User: What is the target, and where does the binder sit on it?

Target sequence: MFTFTKNEKLCKRDHIQQLFSAPDSHTIYPLKLLYTPIHTLQAPYQLLISVPKRTFKKAVHRNRLKRLIREAYRLQKHHLPHPTTPYALAIIYIGKELTTYQHIYHTLTQLIEKLNPNIKNDKI

Starting binder: QPSEPERLYLANGRNYQAFISAYLDYVFDEAYRAAAENGGSEEVFYDVAEDAMDDFFDFVMELEDRQ

Here is the predicted structure of the unmutated complex.
Amino acid sequence: MFTFTKNEKLCKRDHIQQLFSAPDSHTIYPLKLLYTPIHTLQAPYQLLISVPKRTFKKAVHRNRLKRLIREAYRLQKHHLPHPTTPYALAIIYIGKELTTYQHIYHTLTQLIEKLNPNIKNDKI
Amino acid sequence: QPSEPERLYLANGRNYQAFISAYLDYVFDEAYRAAAENGGSEEVFYDVAEDAMDDFFDFVMELEDRQ
């Protein structure tokens, strides 16, 4: 079962501030992944997705890209380890043009592979 | 005219940590005000906050490019 619920969304001011203060990052065009452990998160992973307005001035295009990134994450998050401390994640679309779902999906696979060795987990 | 993130960055002396705090106050104040005008809707709150965070990320990426 592949779900993406409200408790998986990074939405608390202090958590967002903590993520952007000094995150670790990986970049594989057209995506950038930011992450940091935050022990007070309400779920093992909480995700924020962003698409810059200067590149995509129409909200319909930004919302489509966000939807594609959410769907790719929803289908692949089971590859993330069960961490000993929760992690805040941000996925940022850094591409200059629209792209395919397959490109986003593949890029996220690669980002998760880069992320996994950096996650401390408890073998679950 | 500078964007709201750039305006707040300059107003906070180009201090990144002070800018983050100021911009997040702006984001949540705007989202809270919009939700209050729409019956306390959580959906309105989240939509407004997410939209303002898109501007934040655009500016942060520009700052990284300047360095």

Reply: The target is the protein component of ribonuclease P from Flavobacteriaceae. The 67-residue minibinder lays its second and third helices across a site where the target's Ile16, Phe20 and Ile92 offer nonpolar surface, bordered by the positively charged Arg13, Lys53, Arg54, Arg62 and Lys66. All structures and binding effects here are computed, not measured.

User: Each trial edits the parent, the best design so far. Briefly: M61W and binding?

Reply: Predicted to impair it, so Met61 stays. On the binder's third helix, methionine rests against the target's Lys32. Tryptophan keeps that contact and adds the target's Ile92 and Ile94, so the contacts alone do not explain the decline.

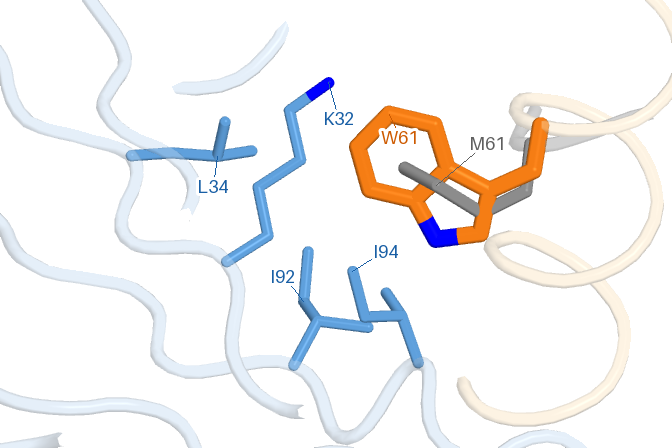
M61W, with the old side chain gray, the new one orange, and target Lys32, Leu34, Ile92 and Ile94 blue. Dashes in these pictures mark polar contacts in a single prediction; the text counts only contacts that most of the models share.

User: True or false: Q17S with F28V would boost affinity.

Reply: False; predicted affinity goes down, and the parent stays. On the second helix, binder Gln17 hydrogen-bonds to target Ser21, while binder Phe28 lies against target Arg13 and Ile16. Shorter side chains may not reach, but the variant cannot be placed reliably, and neither edit can be blamed alone.

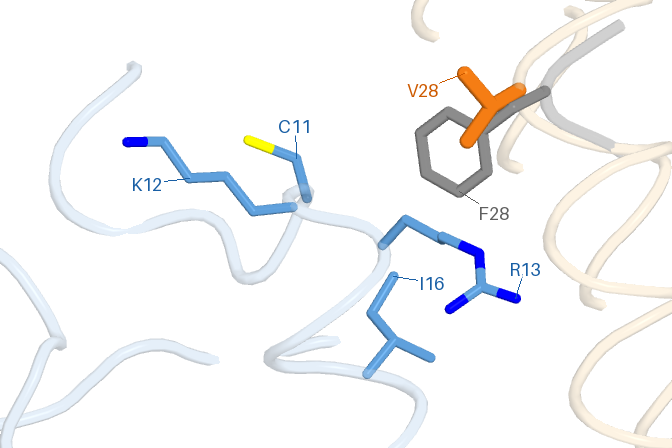
F28V beside target Cys11, Lys12, Arg13 and Ile16.

User: Should D58S go into the affinity-maturation round?

Reply: Yes; it is predicted to boost binding greatly, and it joins the parent. Asp58, on the binder's third helix, touches target Pro52 and forms a salt bridge with target Arg54. Serine still touches Arg54 and hydrogen-bonds to the backbone of target Lys53 and Arg54, while binder Asp54 gains a backbone hydrogen bond to Lys53. A small hydroxyl side chain probably fits this loop more closely.

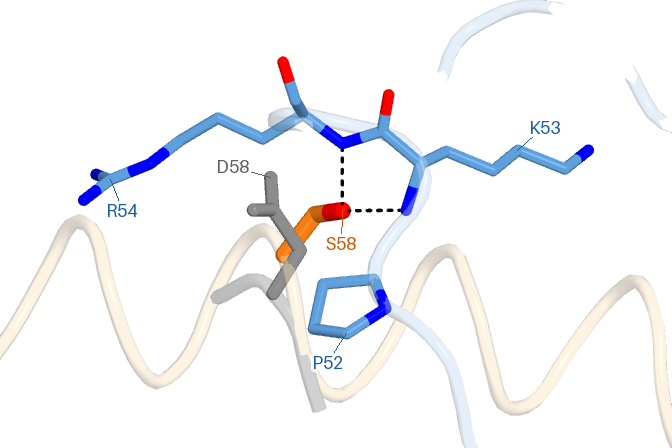
D58S beside target Pro52, Lys53 and Arg54.

User: Briefly: D54W plus D55E, and binding?

Reply: Predicted to impair it severely, so both are dropped. In the third helix, binder Asp54 hydrogen-bonds to target Ser50 and the Val51 backbone, and pairs with target Arg62 and Lys66. Binder Asp55 pairs with target Lys53. The variant has no dependable modelled placement. Losing the Asp54 network is a plausible cause, though this trial does not separate the edits.

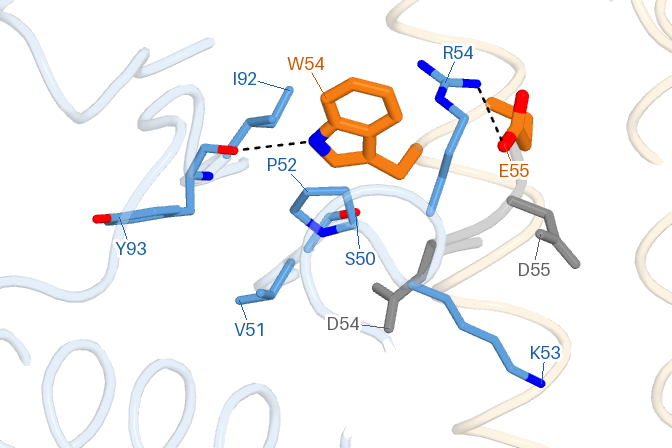
D54W and D55E near target Ser50, Val51, Pro52, Lys53 and Arg54.

User: True or false: I20L would boost affinity.

Reply: True; computed affinity rises sharply, and the edit is kept. Ile20, on the binder's second helix, sits against target Gln17 and Phe20. Leucine holds both and also reaches target Ser21, although binder Phe56 loses touch with Phe20. Leucine branches farther from the backbone, which may suit both the helix and this surface.

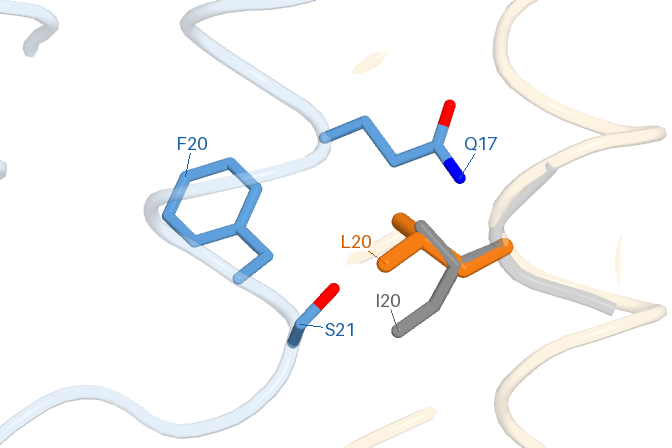
I20L beside target Gln17, Phe20 and Ser21.

User: Should D54L be carried forward?

Reply: No; it is expected to undermine binding badly. Leucine at binder position 54 touches target Ser50, Val51 and Pro52, but cannot make aspartate's hydrogen bonds or salt bridges. Binder Asp51 also loses its bridge to target Lys53. Nonpolar contact seems a poor substitute here.

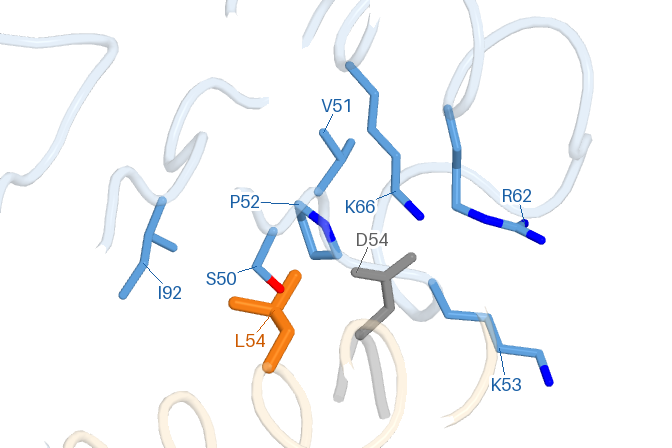
D54L near target Ser50, Val51, Pro52, Arg62 and Lys66.

User: Briefly: Y16L and binding?

Reply: A large predicted loss, so Tyr16 stays. This residue on the binder's second helix hydrogen-bonds to the backbone of target Phe20. Leucine makes no lasting contact, and binder Leu20 no longer reaches target Ser21. Tyrosine's length and hydroxyl probably secure this end of the helix.

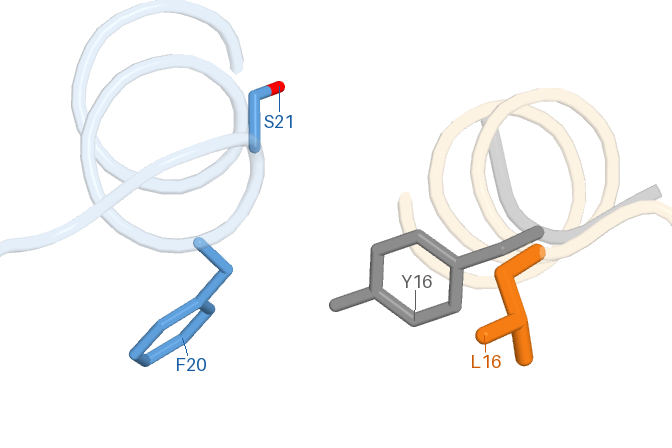
Y16L beside target Phe20 and Ser21.

User: True or false: D54W alone would boost affinity.

Reply: False; modelled affinity falls steeply, and the edit is dropped. Tryptophan trades the polar network of binder Asp54 for contact with target Pro52. The salt bridges from binder Asp51 to target Arg62 and from binder Asp55 to target Lys53 also vanish, suggesting that the bulky ring disturbs its neighbours.

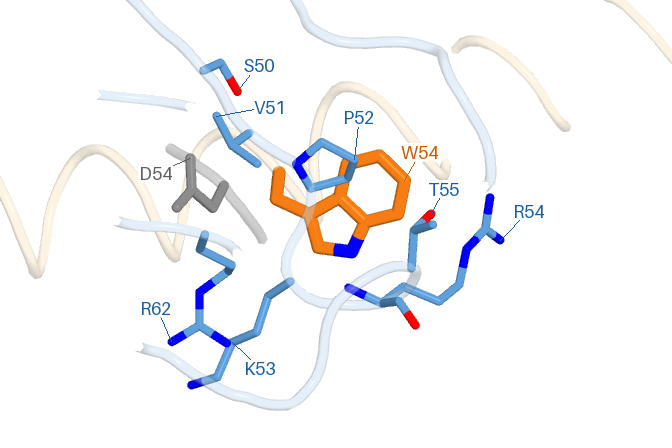
D54W near target Ser50, Val51, Pro52, Lys53 and Arg62.

User: Should Y46W and D65I go into the maturation round?

Reply: Optional; predicted binding is about the same, so the parent stays. Both lie on the binder's third helix. Tryptophan keeps tyrosine's contact with target Cys11 and adds target Lys9. Isoleucine gives up aspartate's salt bridge to target Arg54, but binder Glu62 picks one up, perhaps compensating.

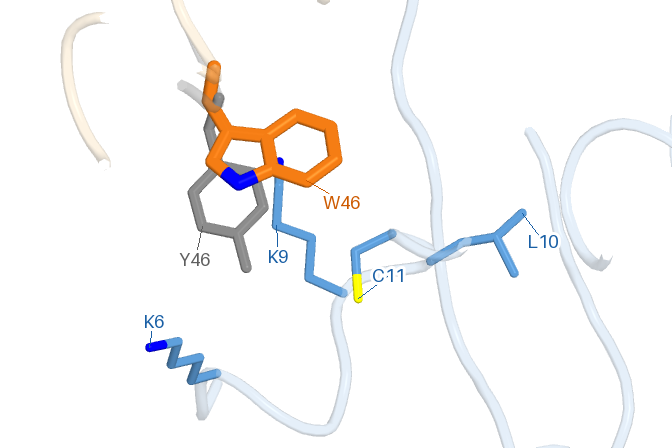
Y46W beside target Lys6, Lys9, Leu10 and Cys11.

User: Briefly: D54R plus F57W, and binding?

Reply: Predicted to impair it greatly; neither is kept. Arginine replaces the salt bridges of binder Asp54 with a positive charge near target Arg62, and binder Asp51 loses its bridges too. A helical turn away, tryptophan keeps phenylalanine's contacts with target Phe20 and Ile92, exchanging target Ser50 for Leu34. Charge repulsion is a likely contributor, while tryptophan's share is unknown.

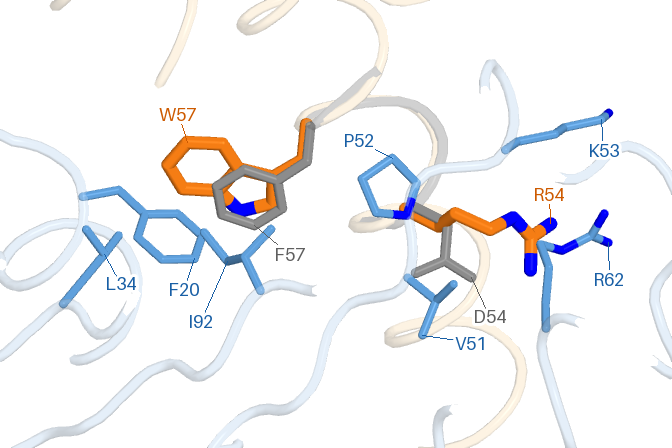
D54R and F57W near target Phe20, Leu34, Lys53, Arg62 and Ile92.

User: True or false: Y46F would boost affinity.

Reply: False; predicted affinity stays level, and the parent keeps Tyr46. Either ring leans on target Cys11, so the hydroxyl appears to add little.

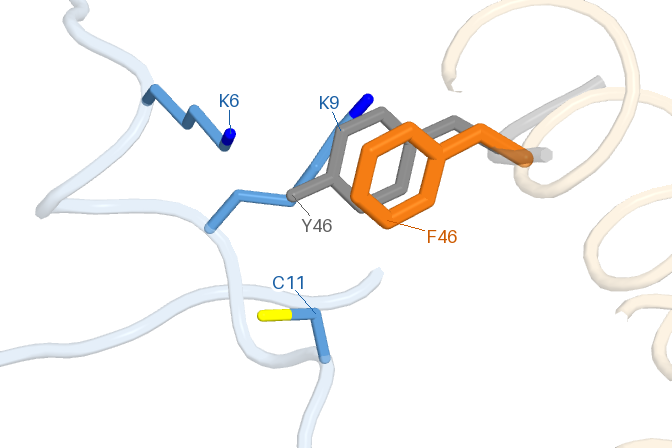
Y46F beside target Lys6, Lys9 and Cys11.

User: Should D55A and D65E be carried forward?

Reply: Optional; computed binding seems unaffected, and the parent is unchanged. Alanine loses the salt bridge from binder Asp55 to target Lys53 and only grazes that residue. Glutamate at binder position 65 preserves the bridge to target Arg54. The Asp55 bridge looks dispensable, at least in this combination.

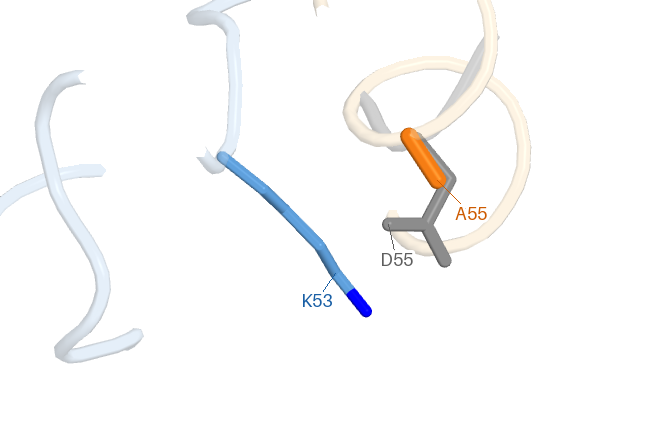
D55A beside target Lys53.

User: Briefly: E50S and binding?

Reply: No clear effect is predicted, so Glu50 stays. From the binder's third helix, it forms salt bridges with target Lys66 and Arg70, whereas serine hydrogen-bonds to Lys66. That bond may be enough, since salt bridges often yield little net benefit when water competes for the charges.

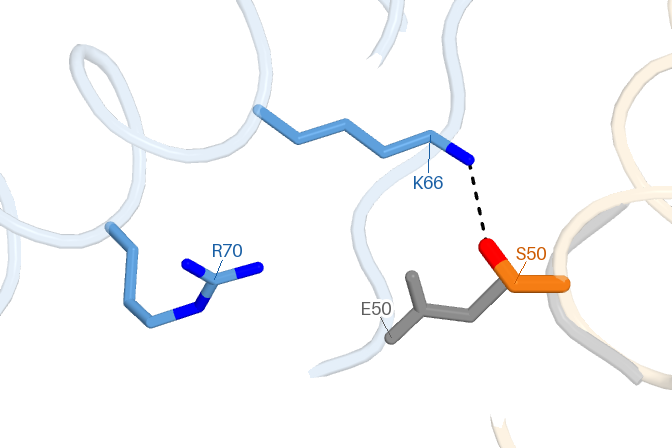
E50S beside target Lys66 and Arg70.

User: True or false: F28E would boost affinity.

Reply: False; expected affinity holds about level, and the edit is left out. Binder Phe28 covers target Cys11, Arg13 and Ile16, while glutamate touches only Arg13. A negative charge near this basic surface might offset the lost packing, although glutamate forms no salt bridge there.

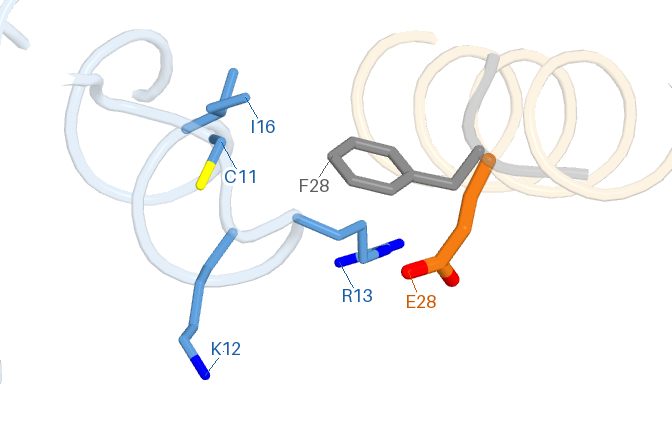
F28E beside target Cys11, Lys12, Arg13 and Ile16.

User: Should S21A and S58W go into the maturation round?

Reply: No; together they are predicted to undermine binding severely. On the binder's second helix, alanine loses serine's side-chain hydrogen bond to target Arg13, keeping the backbone one. Tryptophan still touches target Arg54, but loses the bonds from binder Ser58 to the backbone of that loop. Either missing hydroxyl, or the added bulk, could be responsible.

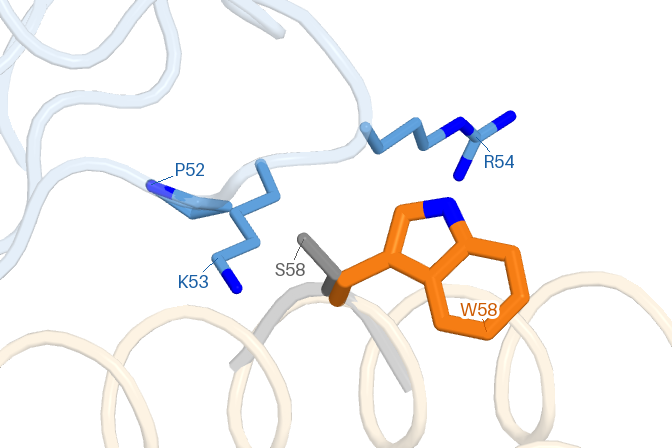
S58W beside target Pro52, Lys53 and Arg54.

User: Briefly: A49I plus F57V, and binding?

Reply: Predicted to improve it, and both join the parent. On the third helix, binder Ala49 has no persistent target contact, while isoleucine brushes target Cys11 and Ile16. Valine retains the contacts of binder Phe57 with target Phe20, Ser50 and Ile92. Binder Tyr46, Glu50 and Met53 gain packing against target Lys6, Lys66 and Ile16 respectively, though hydrogen bonds to the target's Lys53 backbone are lost. The helix may settle differently, but neither edit can be credited alone.

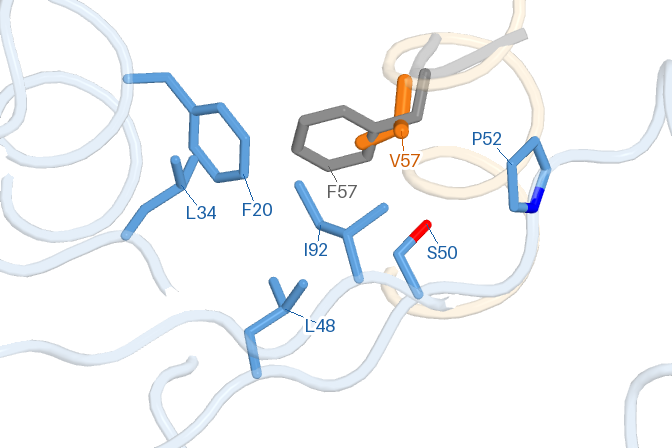
F57V near target Phe20, Leu48, Ser50 and Ile92.

User: True or false: E43R would boost affinity.

Reply: False; modelled affinity stays about level, and the parent stands. Neither glutamate nor arginine at this position on the binder's third helix engages the target consistently, which probably explains why reversing the charge matters little.

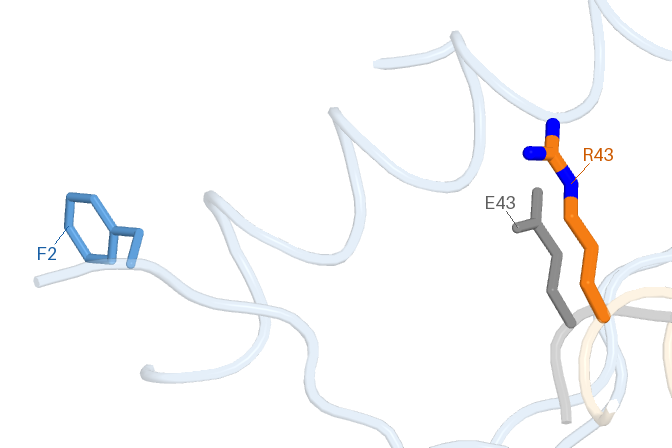
E43R with target Phe2.

User: Which design is best overall?

Reply: The one carrying I20L, A49I, F57V and D58S. It is predicted to bind far better than the start, with a confidently modelled interface.

Final binder: QPSEPERLYLANGRNYQAFLSAYLDYVFDEAYRAAAENGGSEEVFYDVIEDAMDDFVSFVMELEDRQ

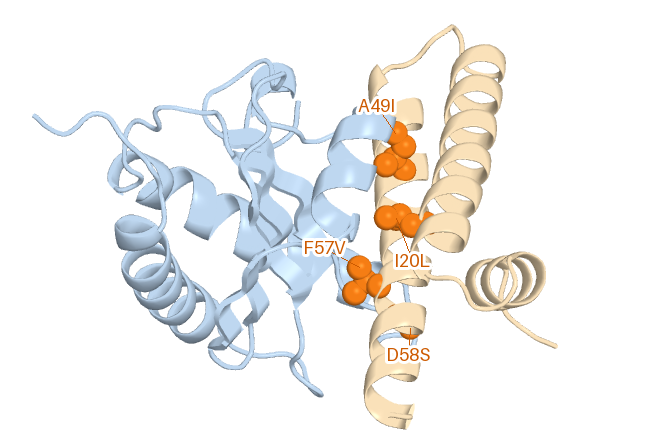
The final complex, with the target pale blue, the binder pale orange, and side chains that differ from the start as orange spheres.

User: What does this target want from a binder?

Reply: The predictions favor well-placed polar groups around a nonpolar centre. On the binder's third helix, they favor aspartate at 54, facing target Ser50, Val51, Arg62 and Lys66, and a small hydrogen-bonding serine at 58 against the loop bearing target Arg54. On the second helix, they favor tyrosine at 16, reaching the backbone of target Phe20, and leucine at 20, resting against that same residue. Binder Ile49 and Val57 are favored as a nonpolar pair.

They argue against leucine, tryptophan or arginine at binder position 54, leucine at 16 and tryptophan at 61. Binder Gln17 and Ser21 are prudent to keep, and tryptophan at 58 to avoid, though that evidence, like the evidence on arginine at 54, comes from paired edits. Binder positions 43, 46, 50, 55 and 65 tolerate the changes tried, and 28 accepts glutamate. Although the site is rich in positive charge, only some of its salt bridges appear to matter, and extra contact alone does not ensure better predicted binding.